A phenylalanine on one strand of the target, a flavodoxin-like domain-containing protein from Bacillota, lay at the heart of the site, with a helix bearing charged side chains alongside. A 75-residue minibinder was modelled against this surface. Every structure and every effect on binding described here came from computation, not from experiment.

Target sequence: MRVLIMHSGEGKIADLAQSLQRSFEKEGSRADLVSAAEGSTPISSAPYDLVCLLSSFSGLFKPKVPVEIDNILKRCTRLEGKKGAAFVPAKLGSTKALRLLMSLMERQGMIVDYFSTLSSPADAQSAAQRLASTAR

Starting binder sequence: MADFVIESSEIFPSKFGRVYVVYRINGRDVYFVFPVPEEILRGSSFDKPSPDLEKFLRENAEEIRERALAEAAAQ

The predicted pose of the binder on its target:
């Protein structure tokens, strides 16, 4: 399958996004990376079977994601009905942050079928294996 | 037989025929989606489940719990 991986652009998040890309490729998929912190070029999701969104967050009780995440979702076209997966780092507040991230994705019409935390390359491999097996 | 300790759970609705489910089992979180008929979701939001949704979740609580245990076992 073809996977688009969009991420918030911070060093740790970017490293996890690269690990996720490598994990999808190890499973026989093709994966492209796009940093939300770079560029203003429109992105089409049409070539992709799955769009993954990886975001950092701040705050504990009312978490916030970087404004770049909202901006890249608006910059990306053809998201209505697109299959999505949502990821944040594993730390205190992750469930509320996932809830926020998934609500932003649903606002674009995405169908979020997978969500979890990512903290290591092993987490990325597990996520890619699960997502690749369901695409069969 | 593995012993699973359910420590907590959280369920929140989607606007697309599902709820999102988080269970904490044996110190680890498991995440999954559970299907819900669209008419049952009517009137719900991420912050305010409708009475119909609350009833649906009570009626399906055992199935949701069994799914969470299966997700934990698959890790």
């Amino acid at each position: 399958m073809r996977v688009l991986i969009m991420h918030s652009g911070e060093g740790k998040i970017a490293d996890l996004a690269q690990s996720l890309q490598r994990s999808f490729e190890k499973e026989g998929s093709r994966a492209d990376l796009v940093s939300a912190a770079e560029g203003s070029t429109p992105i089409s999701s049409a070539p992709y079977d799955l769009v993954c969104l990886l975001s950092s967050f701040s705050g504990l009780f009312k978490p916030k994601v970087p404004v770049e995440i909202d901006n890249i979702l608006k910059r990306c076209t053809r998201l209505e009905g697109k299959k999505g997966a949502a990821f944040v780092p594993a730390k205190l507040g992750s469930t509320k942050a996932l809830r926020l991230l998934m609500s932003l994705m649903e606002r674009q019409g995405m169908i979020v079928d997978y969500f979890s935390t990512l903290s290591s390359p092993a987490d990325a491999q597990s996520a890619a294996q699960r997502l690749a097996s369901t695409a069969r | 037989m593995a012993d699973f300790v359910i420590e907590s759970s959280e369920i929140f609705p989607s606007k697309f025929g599902r709820v999102y489910v988080v269970y904490r089992i044996n110190g680890r979180d498991v995440y999954f989606v559970f299907p819900v008929p669209e008419e049952i979701l009517r009137g719900s939001s991420f912050d305010k489940p409708s009475p119909d949704l609350e009833k649906f979740l009570r009626e399906n609580a055992e199935e949701i719990r069994e799914r969470a245990l299966a997700e934990a076992a698959a890790q």

That phenylalanine was the target's F115, and the binder's Y20, V22 and Y31 packed against it. Nearby, binder R18 formed a salt bridge with the target's D113. Along the target's helix, R99 paired with binder E10 and D47, while E106 made hydrogen bonds with binder S14, K15 and Y20. Each candidate was built from the incumbent, the best design up to that point, and compared with it. Throughout, residues numbered 95 and above belong to the target, and lower numbers to the binder.

With S14K and K15W in place, the first candidate was predicted to underperform the starting design by a wide margin. S14, on the binder's first strand, had hydrogen-bonded to the target's E106, and K15, in the adjoining loop, had done so through its backbone. The candidate could not be placed reliably on the target, so its new contacts were unknown. Lysine might seem a natural partner for glutamate, but it is much longer than serine, and either it or the bulky tryptophan may have disturbed this close approach.

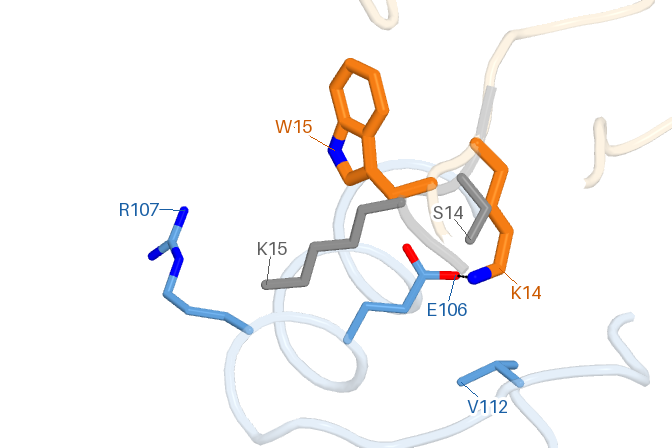
Binder mutations S14K and K15W near the target's E106, R107 and V112, with old side chains in gray, new ones in orange and target residues in blue. The close-ups each come from a single predicted structure, whose polar contacts are dashed; some don't hold up in repeat predictions, and the text doesn't count them.

The pairing of F12I and R18V was flagged for a large predicted loss of affinity. F12, on the first strand, had rested against the target's R99. R18, on the second, had held D113 in a salt bridge and hydrogen-bonded to the backbone of V112. No dependable model of the complex emerged. Valine cannot pair with an aspartate, and isoleucine lacks a flat aromatic face, so either mutation could have been responsible.

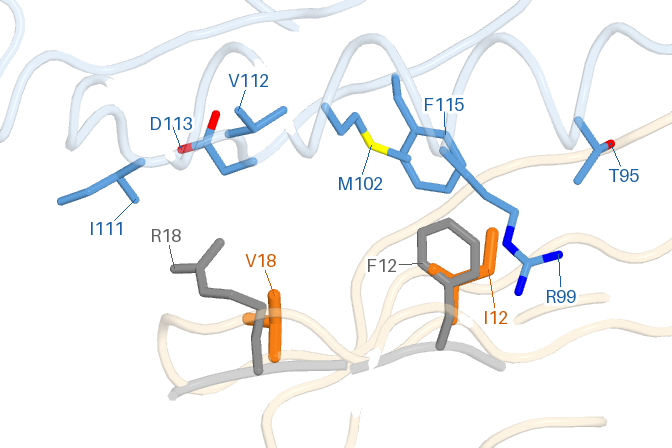
Binder mutations F12I and R18V, with target residues including R99, M102, V112 and D113.

V33I and F56W together were classed as affinity-enhancing in the prediction. On the third strand, V33 had packed against the target's D113, and the slightly larger isoleucine reached F115 as well. Position 56, in the binder's helix, made no lasting contact with the target as either residue. Elsewhere, binder E10 and V22 settled against T95 and Y20 gained a hydrogen bond to the V112 backbone, while F46 lost its backbone hydrogen bond to R99. Fuller packing on F115 was a plausible cause, though an indirect effect of the tryptophan could not be excluded. Both mutations passed into the new incumbent.

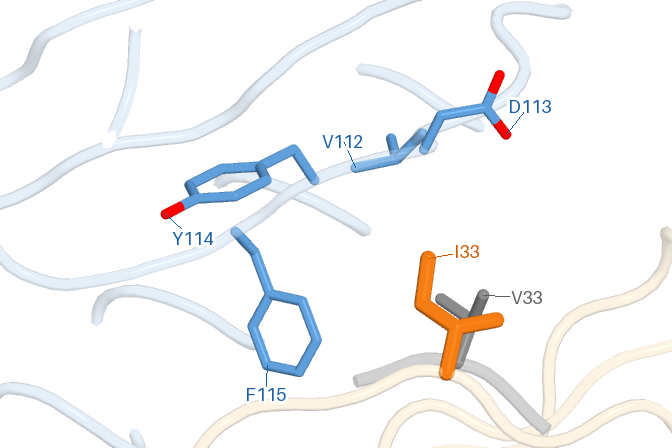
Binder mutation V33I beside the target's V112, D113, Y114 and F115.

What V21R produced, in the model, was much weaker binding. V21, on the second strand, had only grazed the target's F115, and the arginine variant found no convincing position on the target. Side chains alternate sides along a strand, and since Y20 and V22 faced the target, residue 21 probably pointed into the binder. A long, charged side chain there may have upset the fold.

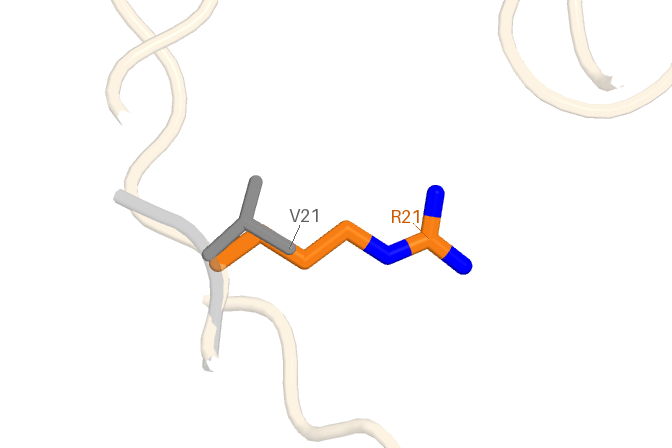
Binder mutation V21R, with no target residue near enough to be drawn.

Our calculations indicated that V21I strongly favored complex formation with the target. Like valine, isoleucine made only glancing contact with F115, so direct contacts did not explain the gain. Elsewhere, binder E10 showed a salt bridge to the target's R99, as it had in the starting design. Isoleucine keeps the branched, hydrophobic character that suits a strand, and its extra carbon may have filled the binder's interior better and steadied the binding face. This candidate became the incumbent, carrying V21I, V33I and F56W.

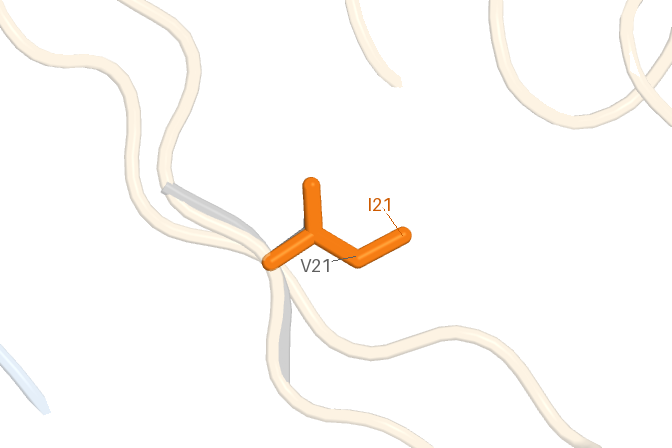
Binder mutation V21I, shown without target residues because none lies close enough.

The F46M variant seemed, by prediction, to bind about as strongly as the incumbent. From a binder loop, F46 had lain across the target's R99, M102, S103 and E106, and methionine covered the same residues, although binder V22 lost touch with T95. A long, flexible, nonpolar side chain could apparently stand in for the ring on this helical surface. With no gain, the incumbent kept its phenylalanine.

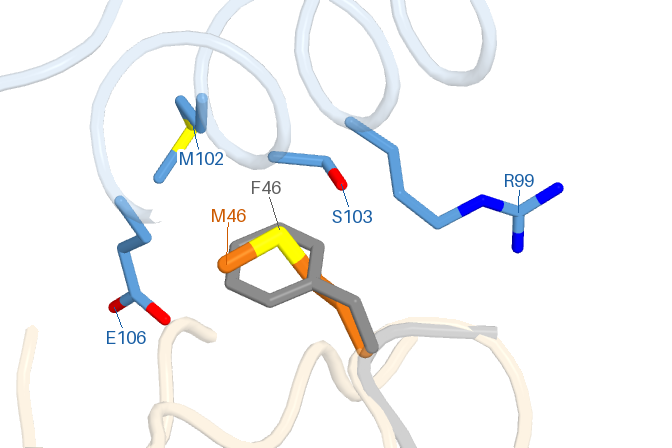
Binder mutation F46M against the target's R99, M102, S103 and E106.

Carrying E10M and F46T, the next candidate fell far short of the incumbent in predicted binding. Methionine at position 10, on the first strand, still packed on the target's T95 and added K96, but could not keep the salt bridge to R99. Threonine at 46 merely brushed R99 and left the rest of that helical patch. Binder Y20 also traded its hydrogen bond with the V112 backbone for one with E106. The loss of a charge pair and the loss of nonpolar coverage were both likely costs, and their shares could not be separated.

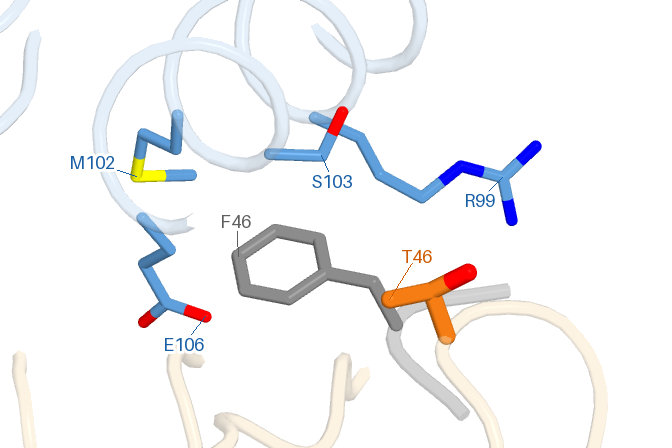
Binder mutation F46T, with the target's R99, M102, S103 and E106.

R18E drew a flag for a steep drop in predicted affinity. The arginine had bonded to the V112 backbone and paired with D113 on the target, whereas the glutamate variant gave no trustworthy arrangement of the two proteins. Reversing the charge would set one carboxylate beside another, probably turning attraction into repulsion.

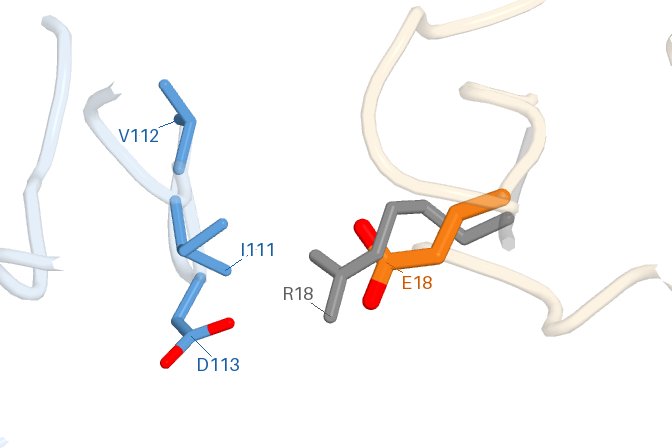
Binder mutation R18E, laid onto the earlier design's pose, near the target's I111, V112 and D113.

V22I was annotated as affinity-neutral in the calculations. Valine and isoleucine at this second-strand position both packed on the target's T95 and F115. There seemed to be room for an extra carbon, but it reached no new partner, and valine was retained.

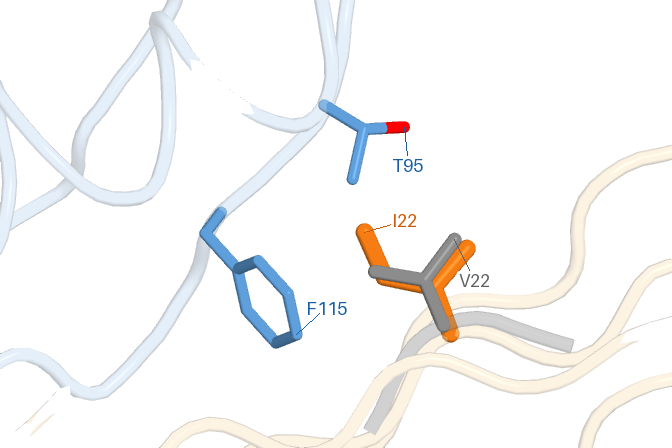
Binder mutation V22I beside the target's T95 and F115.

The combination of I33T and W56F produced far weaker modelled binding. Where isoleucine had packed on the target's D113 and F115, the smaller, more polar threonine hardly reached either. Position 56, back to its original phenylalanine, still had no steady contact with the target, and binder Y20 picked up a hydrogen bond to E106. The result fitted a need for nonpolar bulk at 33, but because both positions again changed together, the contribution of W56 stayed unresolved.

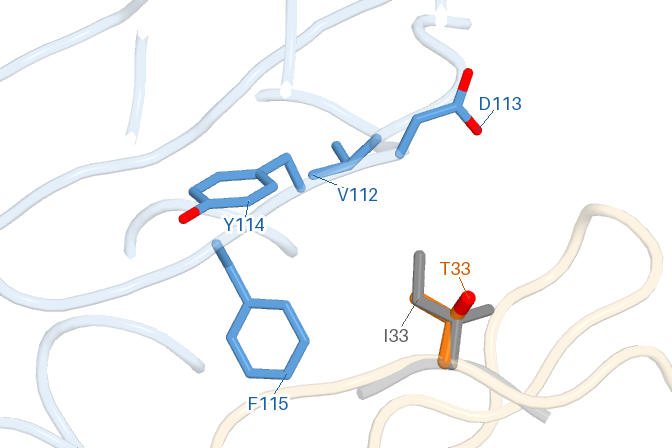
Binder mutation I33T, with the target's V112, D113, Y114 and F115.

According to the calculations, K15N with Y20F strongly disfavored complex formation. Asparagine kept the loop's backbone hydrogen bond to the target's E106 but lost the packing that lysine had made against it. Phenylalanine kept the ring contacts with M102, V112 and F115 but lost the hydrogen bond to the V112 backbone, as might be expected without a hydroxyl. Binder E10 also lost its salt bridge to R99, and V22 its contact with T95. Both mutations looked modest, yet together they appeared to loosen the interface well beyond their own positions.

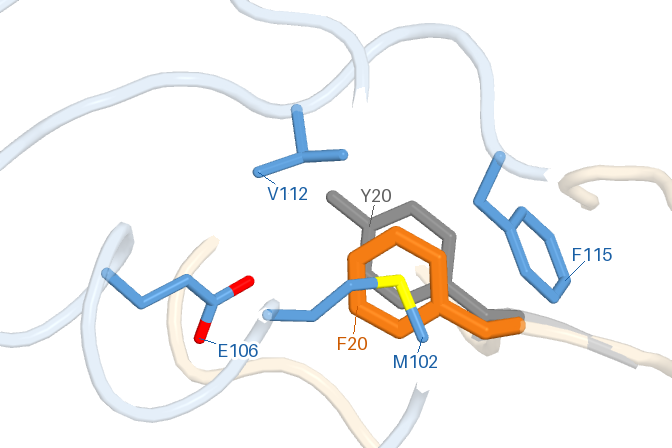
Binder mutation Y20F among the target's M102, E106, V112 and F115.

It seemed from the modelling that the variant with S14Q and I33R bound much less strongly than the incumbent. S14 had hydrogen-bonded to the target's E106, and I33 had packed on D113 and F115, but the candidate's placement was too uncertain to read new contacts. Arginine might in principle have paired with D113, yet it may have fitted poorly in a space suited to a compact hydrophobe. Glutamine, like the earlier lysine, may have been too long for position 14. Neither idea was tested alone.

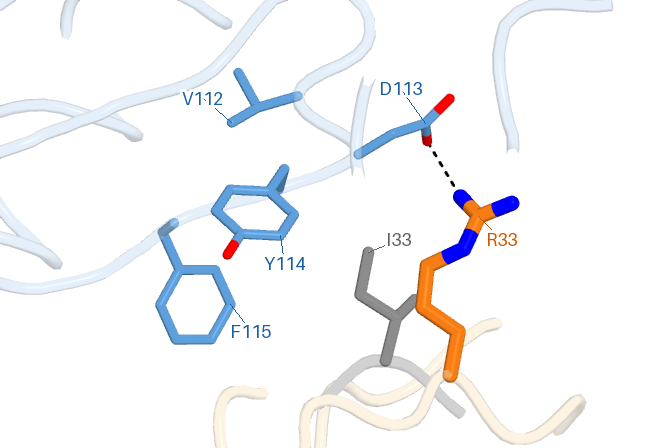
Binder mutation I33R near the target's V112, D113, Y114 and F115.

With F16V and Y31L in place, the binder was predicted to perform far below the incumbent. The loop residue F16 had covered the target's E106, G109 and I111, and Y31, on the third strand, had covered L98, F115 and S116. No credible complex was obtained. Both replacements were hydrophobic, which suggested that the breadth of an aromatic ring mattered at one or both positions.

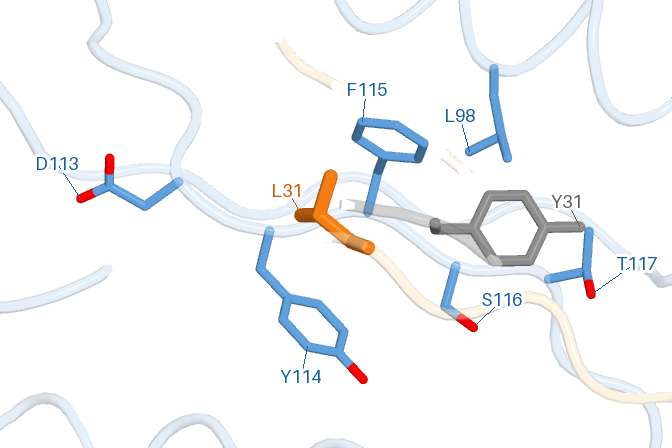
Binder mutation Y31L, with target residues including L98, F115 and S116.

The flag on Y20E was a large loss of computed affinity. Tyrosine had packed among the target's M102, V112 and F115 while hydrogen-bonding to the V112 backbone, and the glutamate variant had no well-defined binding mode. It would have removed the ring and put a negative charge into a largely nonpolar patch close to E106, both probably costly.

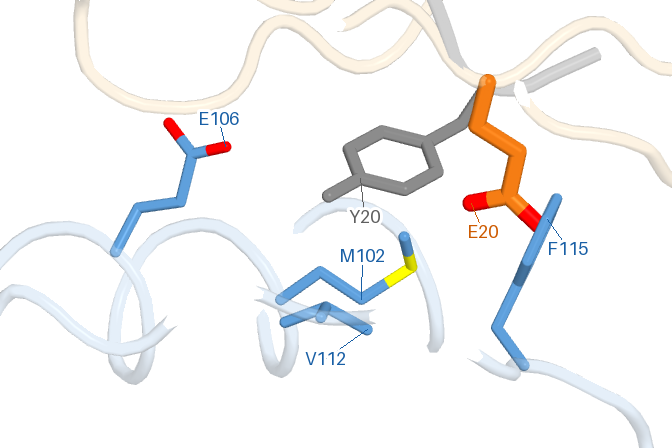
Binder mutation Y20E, laid onto the earlier design's pose, among the target's M102, E106, V112 and F115.

R18Q was classed as affinity-reducing, by a clear but not drastic predicted margin. Glutamine preserved the hydrogen bond to the target's V112 backbone but gave up the salt bridge with D113. Binder E10 also lost its pairing with R99, while Y20 gained a hydrogen bond to E106. Set beside R18E, this suggested an order at position 18: positive was best, neutral and polar was poorer, and negative was poorest.

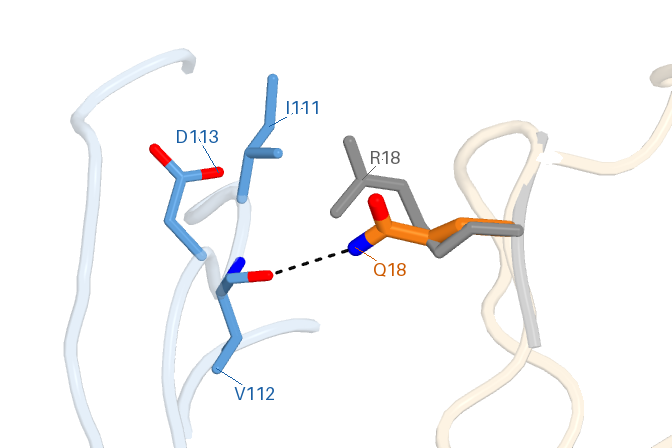
Binder mutation R18Q beside the target's I111, V112 and D113.

What F16L and R18Q produced together was much weaker predicted binding. Glutamine behaved as before, with the same changes at binder E10 and Y20. Leucine kept contact with the target's I111 but no longer reached E106 or G109. Because R18Q alone had cost less, the further decline pointed to F16L, probably through the surface that the ring had covered.

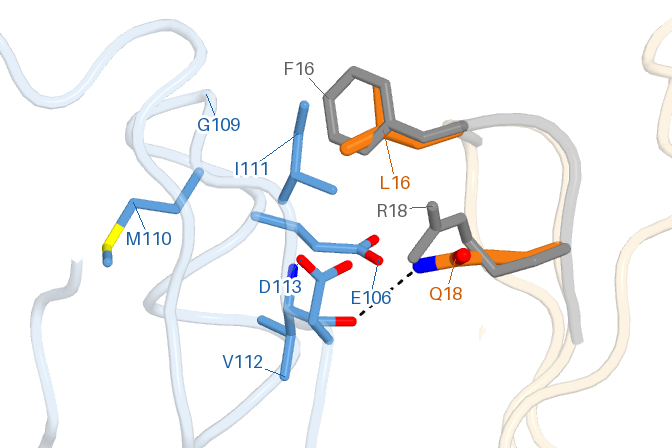
Binder mutations F16L and R18Q along the target's E106, G109, I111, V112 and D113.

The best design overall was therefore the one carrying V21I, V33I and F56W. It had a confidently modelled interface and was predicted to bind far better than the starting design.

Final binder sequence: MADFVIESSEIFPSKFGRVYIVYRINGRDVYFIFPVPEEILRGSSFDKPSPDLEKWLRENAEEIRERALAEAAAQ

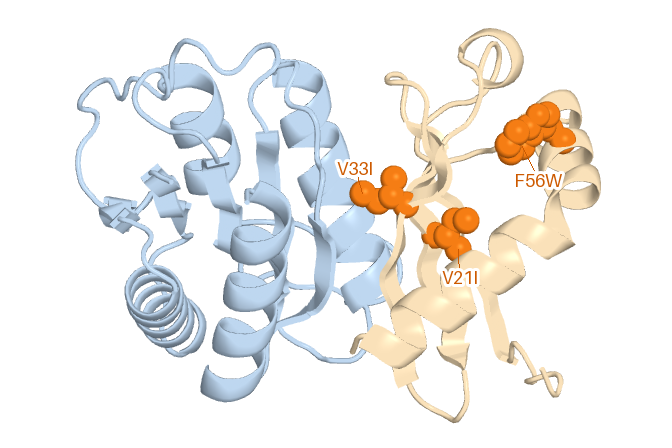
The whole final complex, with the target in pale blue, the binder in pale orange and the side chains that differ from the start as orange spheres.

For this target, the predictions favored nonpolar coverage of F115 and its neighbors, bordered by matched polar groups. On the binder, that meant tyrosine at 20, offering both a ring and a hydrogen bond, valine or isoleucine at 22, an aromatic at 31 and isoleucine at 33. It also meant phenylalanine at 16 over the target's G109 and I111, and phenylalanine or methionine at 46 across its helix. Among the polar contacts, the best supported was binder R18 with the target's D113. The best design also kept E10 and F12 against R99, S14 and K15 against E106, and E71 paired with R130, although E71 was never varied and the evidence for 10, 12, 14, 15, 31 and 33 came only from paired mutations.

Behind the binding face, the predictions favored isoleucine at 21, while the value of tryptophan at 56 remained open. They argued against acidic side chains at 18 or 20, arginine at 21 and a smaller residue at 16. More tentatively, they disfavored longer side chains at 14, polar ones at 33 and a short one at 46.